# Mutating an antibody Fv against Leeia acyl carrier protein

The target is acyl carrier protein from Leeia: MTDQTILDHIKQILSENFEIEPERVHAGANLFTEFDLDSIDAVELAIGLQKLTGRRIQPQDFKEVRTVGDVIAAVQQLLAA

The starting Fv, with heavy (H:) and light (L:) chains each numbered sequentially: VH: EVQLVESGGGLVQPDGSLRLSCAVSGYSITSGSNWNWIRQTPGKGLEWVASVTKRGELLYNPSVKGRITISRDGSKNTFYLQMNSLRAEDTAVYYCAKSTIISFVRMFGVWGQGTLVTVSS VL: DIQLTQSPSSLSASVGDRVTITCRASKSISILWLNLLNWYQQKPGRAPKLLIYAADSLQSGVPSRFSGSGSGTDFTLTISSLQPEDFATYYCQQSYGPPYTFGQGTKVEIK

Predicted structure:
């Protein structure tokens, strides 16, 4: 799965669950300072990524995540396993 | 740099009313975040009073519900605490604070200097 | 409501001492991998200042002698070698949900 395809799915998750315009979503966008995502939003994001990958998200997968690009990298690692 | 400055504190009679203001610079209060009032007394310590959330939802501590209203004015980049039916236990230093989120965890990251509200007999 | 109980309420210590402060929550304040417990320092006449977020993460600009640990209901703030500027009151605070609550504070004084 390409980074662009993953990005498009992330845009869909953020739009559907958090009302974030897809045009604001790019690899450099910070999840916290730009989108204000908190602990409840982390639960919804984890659910969306499990649906995308078919894989269970582990706590360590999110520990270092800061940007949309970090989420893309985390998804690629899950798919490669 | 984000800065918050409280004003409007002072002496008020029991059962009186007072409106506190928090002027915000360096960040638009309508762009996001949660905007908060926290008060402090020697007896009760730090107590969260009210917030307006990133979606405009109003949250109140049950201890002040029905007597206290939080609001915001985007054109002035200012949010307010309207306090009615004031009691002796409302005497405190009132801080305004901006929420900060780091790694999905919310905290009170930026604080004002505080304004004293005294409810006298 | 989630009650946070700090221990001790006050302590006296010398410069160079190792100081440990605990915070116990009345219920778990963890979601997924997140520990929704923050620590603040407050000096007289000033607003609280964030030290540690998410139980163990150091805020930018905070000296490395400060550290935090814990999960679930039990949390600890440690100052490895107390400095003159560390004499203050320390508060834990939960961001699990409203009403957001603080511990009663721990005052660290010069012996």
């Amino acid at each position: 799965m390409t980074d662009q395809t993953i990005l498009d799915h992330i845009k869909q998750i953020l739009s559907e669950n958090f009302e974030i315009e897809p045009e604001r979503v790019h690899a450099g966008a910070n999840l916290f300072t730009e989108f204000d995502l908190d602990s409840i939003d982390a639960v919804e994001l984890a659910i969306g990524l499990q649906k995308l990958t078919g894989r269970r998200i582990q706590p360590q997968d999110f520990k270092e995540v800061r940007t949309v690009g970090d989420v893309i990298a985390a998804v690629q690692q899950l798919l490669a396993a | 740099e984000v800065q918050l400055v409280e004003s409007g504190g002072g002496l008020v009679q029991p059962d009186g009313s007072l409106r506190l203001s928090c002027a915000v610079s360096g960040y638009s209060i309508t762009s996001g975040s949660n905007w908060n009032w926290i008060r402090q007394t020697p007896g009760k310590g730090l107590e969260w009073v009210a917030s307006v959330t990133k979606r405009g939802e109003l949250l109140y501590n049950p201890s002040v519900k029905g007597r206290i209203t939080i609001s915001r004015d985007g054109s002035k980049n200012t949010f307010y605490l309207q306090m009615n039916s004031l009691r002796a236990e409302d005497t405190a230093v009132y801080y305004c604070a901006k929420s900060t989120i780091i790694s999905f965890v919310r905290m009170f990251g930026v604080w004002g200097q505080g304004t004293l509200v005294t409810v006298s007999s | 409501d989630i009650q946070l109980t700090q221990s001790p309420s006050s302590l006296s210590a010398s410069v160079g001492d190792r100081v440990t402060i605990t915070c116990r929550a009345s219920k778990s304040i963890s979601i997924l991998w997140l520990n929704l417990l923050n620590w603040y320092q407050q000096k007289p006449g000033r607003a609280p200042k964030l030290l540690i977020y998410a139980a163990d993460s150091l805020q930018s600009g905070v000296p490395s002698r400060f550290s935090g640990s814990g999960s679930g209901t039990d949390f600890t703030l440690t100052i490895s070698s107390l400095q003159p500027e560390d004499f203050a009151t320390y508060y834990c605070q939960q961001s699990y949900g409203p009403p957001y609550t603080f511990g009663q504070g721990t005052k660290v004084e010069i012996k």

All structures and binding effects described here are predicted by computer, not measured in a laboratory.

## H:R106H

H:Arg106, in CDR-H3, forms salt bridges with the target's Asp36 and Asp38. Can H:R106H be regarded as beneficial for engaging the target?

No, it is predicted to be highly detrimental, and no reliable bound structure emerges. Histidine is shorter and mostly uncharged, so it probably cannot hold the aspartates. The starting design remains the current lead.

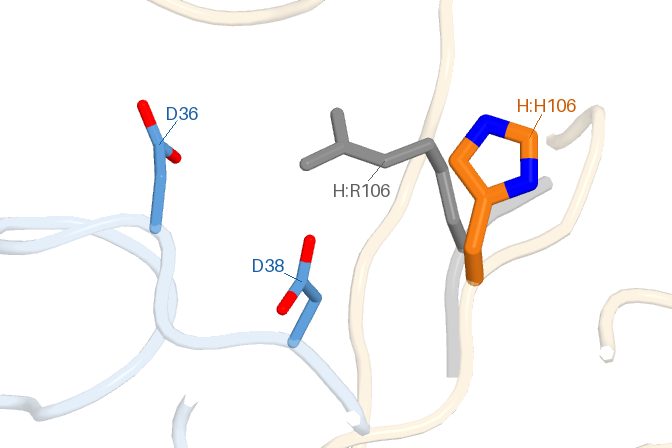
H:R106H beside target Asp36 and Asp38, with the old side chain gray, the new one orange and target residues blue. These views use one predicted model apiece and draw its polar contacts as dashes; the discussion ignores those that don't recur across predictions.

## H:S103F and H:R106K

H:Ser103, also in CDR-H3, only grazes target Phe32, while H:Arg106 pairs with the aspartates. Say we engineer in H:S103F and H:R106K. Gain, loss or no real change?

A large predicted loss, with the binder's placement uncertain. Lysine keeps the charge but lacks arginine's broad hydrogen-bonding head, and phenylalanine adds bulk. Either could be responsible, and neither is kept.

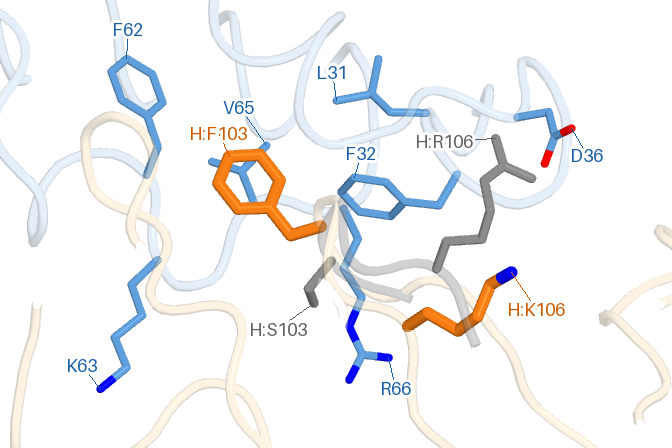
H:S103F and H:R106K, with target residues including Phe32, Asp36 and Arg66.

## H:F104Y

H:Phe104 in CDR-H3 rests against target Phe32, Leu37, Asp38, Ala42 and Leu45, and its backbone hydrogen-bonds to that of Ser39. Does H:F104Y help or hurt?

It hurts predicted binding badly and is dropped. Tyrosine keeps the backbone bond but loses Leu37 and Leu45. Its hydroxyl is probably costly to bury in this largely hydrophobic pocket.

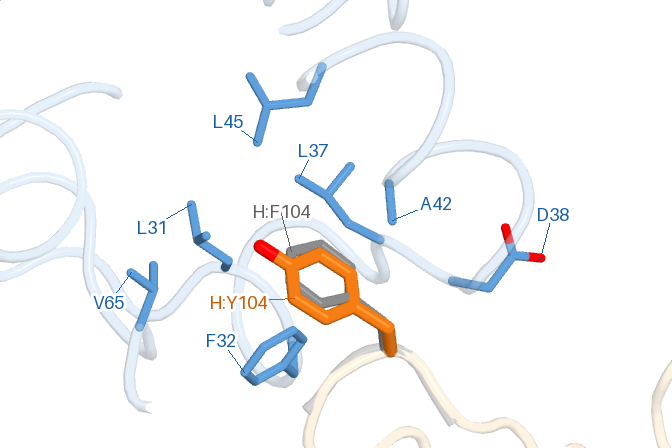
H:F104Y among target residues including Phe32, Leu37, Ala42 and Leu45.

## H:S33N

H:Ser33 in CDR-H1 makes a backbone hydrogen bond to target Asp36. What consequence does H:S33N have for binding?

Essentially none is predicted, so the current lead stands. Asparagine only brushes Asp36, which suggests that the original bond contributes little.

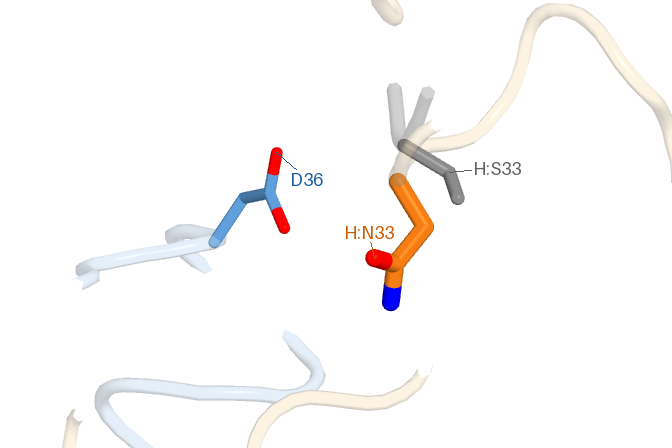
H:S33N next to target Asp36.

## H:F104G

The ring of H:Phe104 sits in the target pocket lined by Phe32, Leu37, Ala42 and Leu45. Is the H:F104G mutant an upgrade or a downgrade?

A steep downgrade in predicted binding, with no dependable docking arrangement, and it is discarded. Glycine would leave the pocket empty and may also loosen the loop.

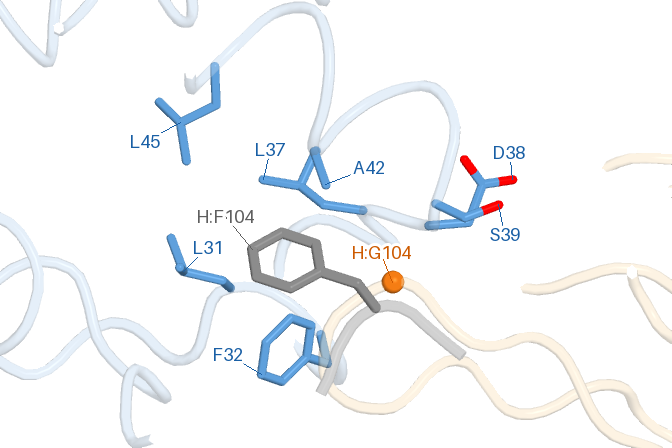
The H:F104G mutant laid onto the earlier pose, with target residues including Phe32, Leu37 and Leu45.

## H:I101V

H:Ile101 in CDR-H3 lies against target Phe32, Asp36, Leu37 and Asp38. Can H:I101V be considered beneficial?

Yes, it is predicted to be beneficial, and this mutant becomes the current lead. Valine gives up Leu37 but keeps the other contacts. H:Arg106 now also packs against Asp38 and hydrogen-bonds to the backbone of Asp36, while H:Arg55 in CDR-H2 bonds to the backbone of target Asn17. Removing a methyl group may let the neighboring residues settle closer.

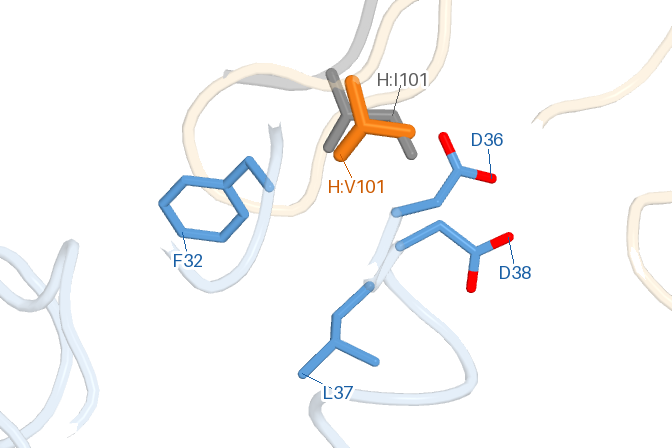
H:I101V with target Phe32, Asp36, Leu37 and Asp38.

## L:I31M and L:L34F

In CDR-L1, L:Ile31 skims target Ser39, Ile40 and Val43, and L:Leu34 leans on Ser39. Say we introduce L:I31M and L:L34F. Does binding gain, lose or hold steady?

It loses in the prediction, and the pair is set aside. Methionine packs against Ser39 and Ile40, and phenylalanine against Ser39 and Ala42. Elsewhere, H:Ser103 hydrogen-bonds to target Arg66 and H:Phe104 reaches Leu31, but L:Leu32 loses Ala42. These mostly added contacts do not explain the decline.

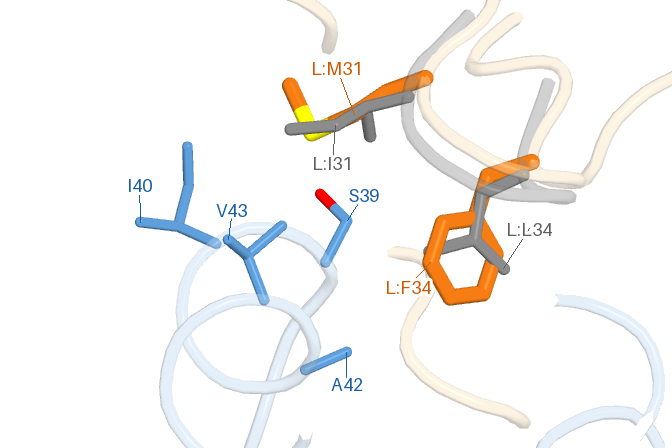
L:I31M and L:L34F beside target Ser39, Ile40, Ala42 and Val43.

## H:S103D

In the current lead, H:Ser103 makes only glancing contact with target Phe32. Does H:S103D help or hurt?

It helps predicted binding and joins H:I101V in the current lead. Aspartate forms a salt bridge with target Arg66. The gain probably comes from giving this basic loop residue an oppositely charged partner.

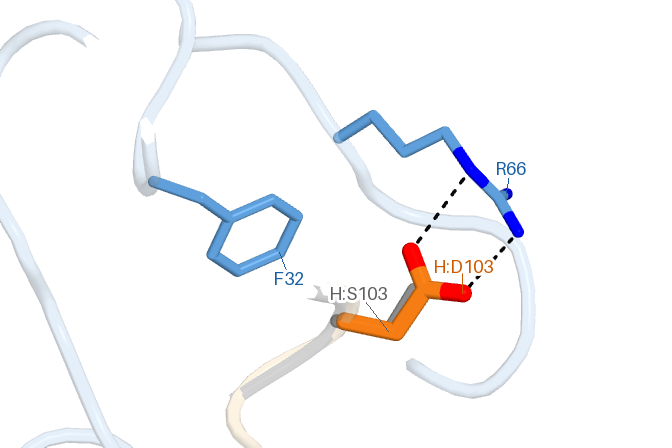
H:S103D with target Phe32 and Arg66.

## H:R106N and L:L36S

H:Arg106 engages target Asp36 and Asp38, and L:Leu36 in CDR-L1 touches Ser39. What consequence do H:R106N and L:L36S have?

Binding is predicted to become much weaker, with no trustworthy model of the complex, so neither is kept. Asparagine cannot form salt bridges, and serine offers less packing surface. The lost charge is the likelier cause, though this mutant cannot separate them.

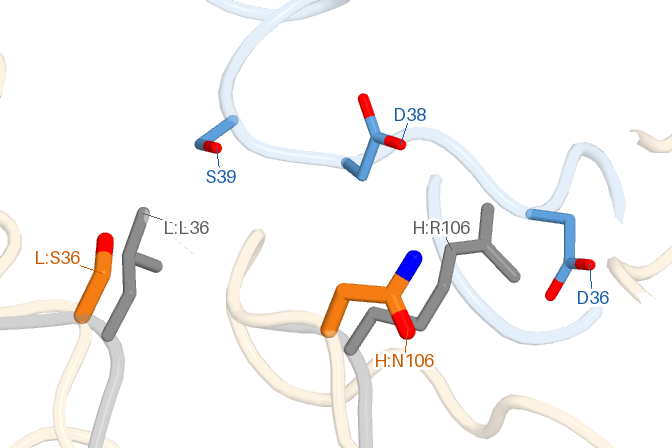
H:R106N and L:L36S with target Asp36, Asp38 and Ser39.

## H:D103F and H:F104M

H:Asp103 pairs with target Arg66, and H:Phe104 now contacts Leu31, Phe32, Leu37, Asp38 and Ala42. Is the mutant with H:D103F and H:F104M an upgrade or a downgrade?

A major predicted downgrade, without a convincing bound position, and the current lead stays. The pair removes a salt bridge and trades a rigid ring for a flexible chain, either of which might unsettle CDR-H3.

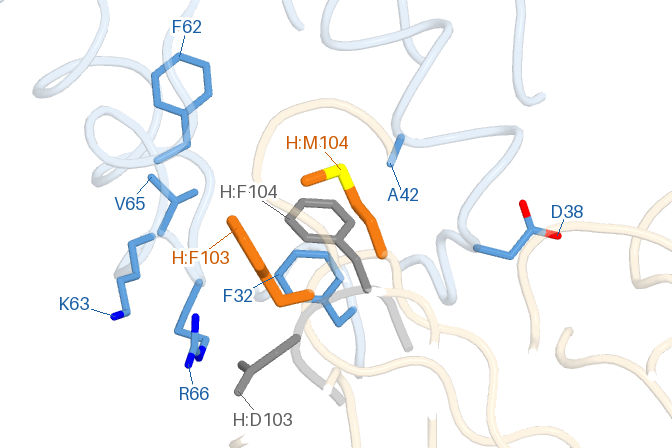
H:D103F and H:F104M, with target residues including Phe32, Ala42, Phe62 and Arg66.

## H:R106G

Besides its salt bridges, H:Arg106 bonds to the backbone of target Asp36 and packs against Asp38. Can H:R106G be regarded as beneficial?

No, it is computed to be severely detrimental and is dropped. The binding geometry is left unresolved, probably because glycine has no side chain to offer the acidic loop.

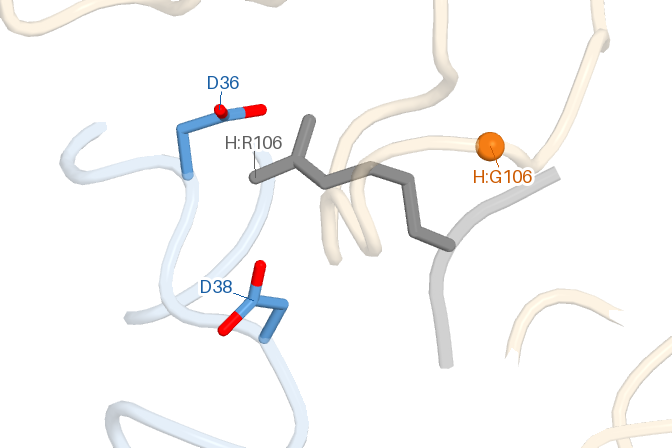
The H:R106G mutant laid onto the earlier pose, with target Asp36 and Asp38.

## H:S33K and H:R106K

H:Ser33 now scarcely contacts target Asp36, while H:Arg106 bridges Asp36 and Asp38. Say we build in H:S33K and H:R106K. Gain, loss or no real change?

A heavy predicted loss, so neither carries forward. H:Lys33 packs and forms a salt bridge with Asp36, and hydrogen-bonds to the backbones of target Phe32 and Thr33. H:Lys106 retains only the Asp38 salt bridge. Although the mutations are not separated, this suggests that scattered positive charges cannot replace arginine's network.

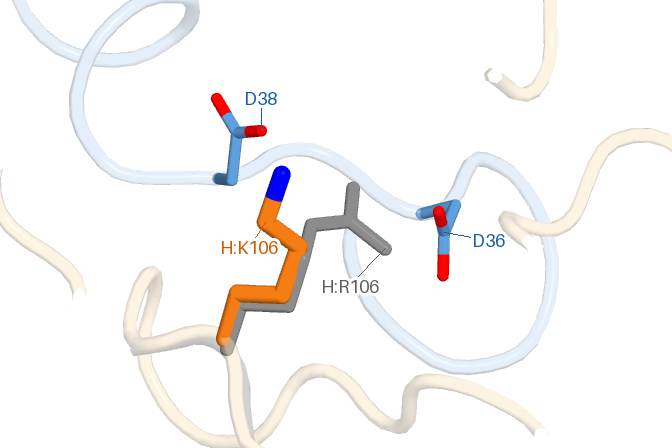
H:R106K beside target Asp36 and Asp38.

## H:D103L and L:L32Q

H:Asp103 holds target Arg66, and L:Leu32 in CDR-L1 covers Ala42 and Val43. Do H:D103L and L:L32Q help or hurt?

They hurt predicted binding greatly, leaving no credible pose, and are discarded. Leucine cannot pair with Arg66, and polar glutamine would face a nonpolar helix surface. Either mismatch could matter.

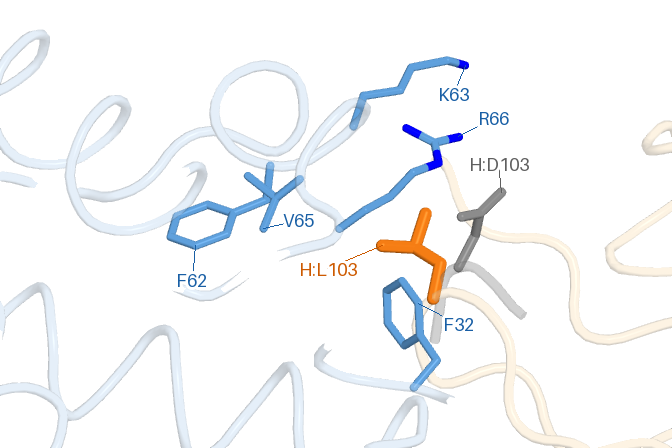
H:D103L in the mutant laid onto the earlier pose, with target residues including Phe32 and Arg66.

## H:R106H with H:Val101 and H:Asp103 present

H:Arg106 still grips target Asp36 and Asp38. What consequence does H:R106H have in this background?

Modelled binding becomes far weaker, and the current lead is unchanged. The binder adopts a different pose, with histidine against target His26. That contact more likely reflects a lost anchor than a useful new site.

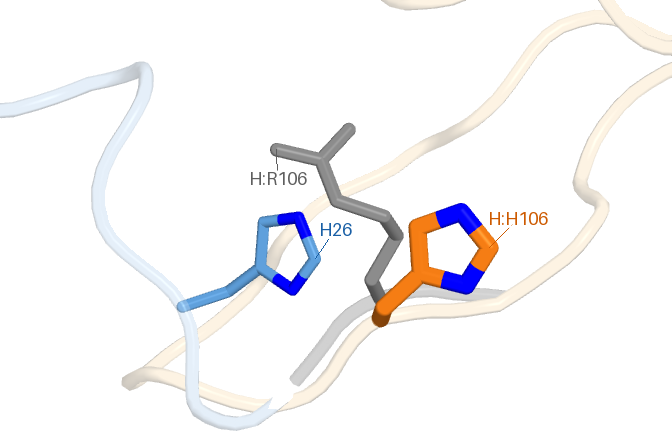
H:R106H near target His26, with the old binder laid onto the new pose.

## H:F104W and L:S30I

H:Phe104 occupies the pocket around target Leu31, Phe32, Leu37 and Ala42, whereas L:Ser30 in CDR-L1 has no stable target contact. Is the mutant with H:F104W and L:S30I an upgrade or a downgrade?

A predicted upgrade, and both mutations enter the current lead. Tryptophan preserves the old contacts, extends to target Phe62 and Val65, and hydrogen-bonds to the backbone of Phe62. It appears to fill the pocket more fully while finding a partner for its polar group, which tyrosine did not.

L:Ile30 makes no lasting contact either, but L:Ile31 now packs against target Ser39 while L:Leu34 lets go of it. Tryptophan is the more obvious contributor, yet an indirect effect of L:S30I remains possible.

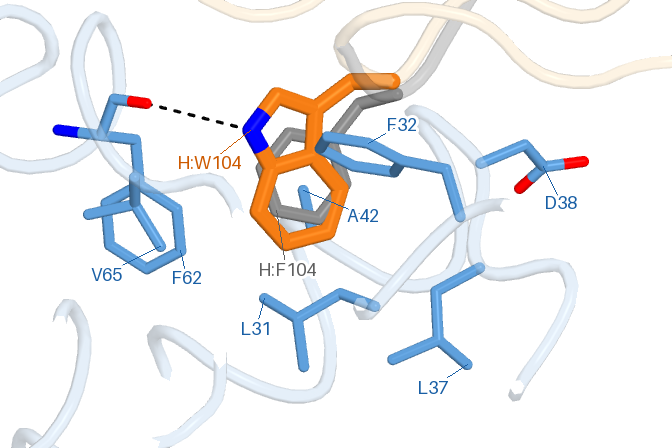
H:F104W among target residues including Leu31, Phe32, Leu37, Phe62 and Val65.

## H:W104F and L:I31G

H:Trp104 spans the pocket out to target Phe62 and Val65, and L:Ile31 rests on Ser39. Can H:W104F with L:I31G be considered beneficial?

No, the pair is predicted to be detrimental and is not kept. Phenylalanine still touches Phe62 but loses the hydrogen bond to it, along with Leu37 and Val65. Glycine makes no steady contact. This fits a preference for tryptophan, although either mutation may contribute.

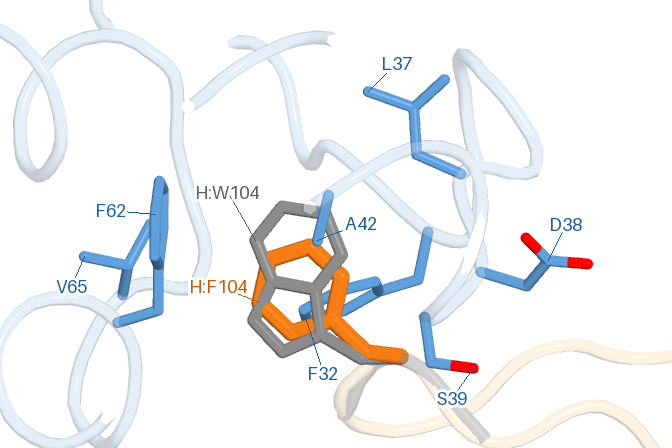
H:W104F with target residues including Leu37, Phe62 and Val65.

## H:R106Y

H:Arg106 retains its salt bridges to target Asp36 and Asp38. Say we engineer in H:R106Y. Gain, loss or no real change?

A large predicted loss, so arginine stays. Tyrosine merely grazes Asp38, and its neutral ring evidently cannot replace the charged contacts.

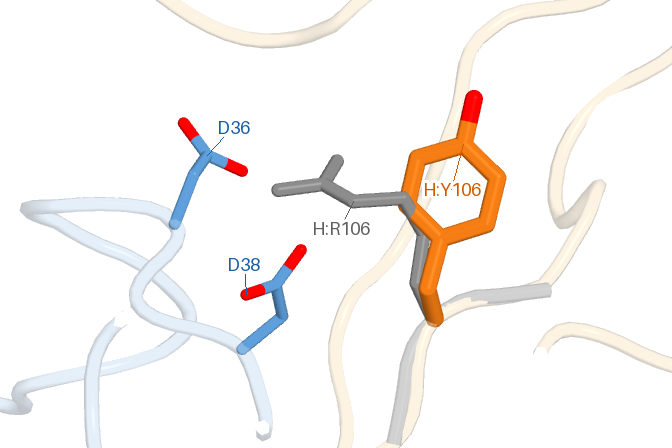
H:R106Y beside target Asp36 and Asp38.

## L:I31R

L:Ile31 packs against target Ser39. Does L:I31R help or hurt?

Neither, according to the prediction, and the current lead keeps isoleucine. Arginine hydrogen-bonds to Ser39 and packs against it and Ile40. The cost of ordering and desolvating a long, charged side chain may offset these additions.

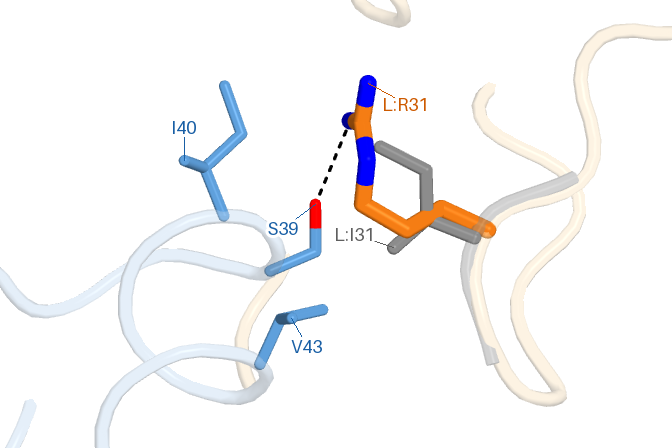
L:I31R with target Ser39, Ile40 and Val43.

## H:I101V, H:S103D, H:F104W and L:S30I together

The best design overall carries these four mutations and is predicted, with a confidently modelled interface, to bind far better than the start.

Its sequence is: VH: EVQLVESGGGLVQPDGSLRLSCAVSGYSITSGSNWNWIRQTPGKGLEWVASVTKRGELLYNPSVKGRITISRDGSKNTFYLQMNSLRAEDTAVYYCAKSTVIDWVRMFGVWGQGTLVTVSS VL: DIQLTQSPSSLSASVGDRVTITCRASKSIIILWLNLLNWYQQKPGRAPKLLIYAADSLQSGVPSRFSGSGSGTDFTLTISSLQPEDFATYYCQQSYGPPYTFGQGTKVEIK

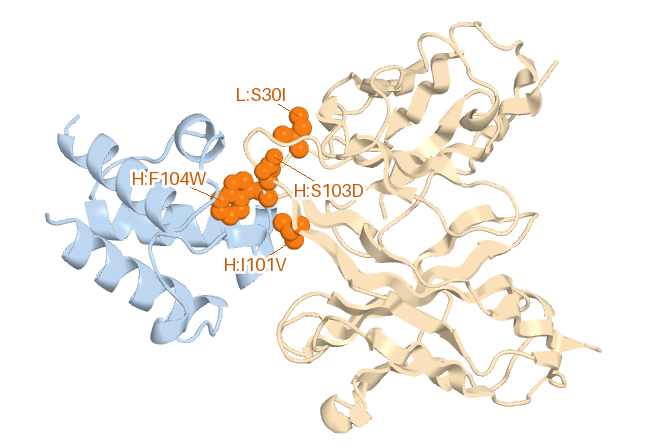
The final complex, with the target pale blue, the binder pale orange and side chains that differ from the start as orange spheres.

## What does this target want from a binder?

The predictions favor an interface carried by CDR-H3. They call for arginine at H:106, facing target Asp36 and Asp38, since every mutant replacing it fares far worse, including those with lysine. At H:104 they favor a large aromatic in the hydrophobic pocket, with tryptophan, tested alongside L:S30I, also bonding to the Phe62 backbone. Aspartate at H:103 complements target Arg66, and compact valine suits H:101.

Around this core, H:Lys54 and H:Arg55 form salt bridges with target Asp41, L:Leu32 covers Val43, and L:Trp33 rests on Pro59, Phe62 and Lys63, though none is tested alone. H:33 tolerates asparagine and L:31 tolerates arginine, without predicted benefit.

The predictions argue against replacing H:Arg106, emptying the H:104 pocket or placing tyrosine in it. Hydrophobic residues at H:103 also look unfavorable, although they appear only in paired mutations. Extra peripheral contacts do not by themselves signal stronger predicted binding.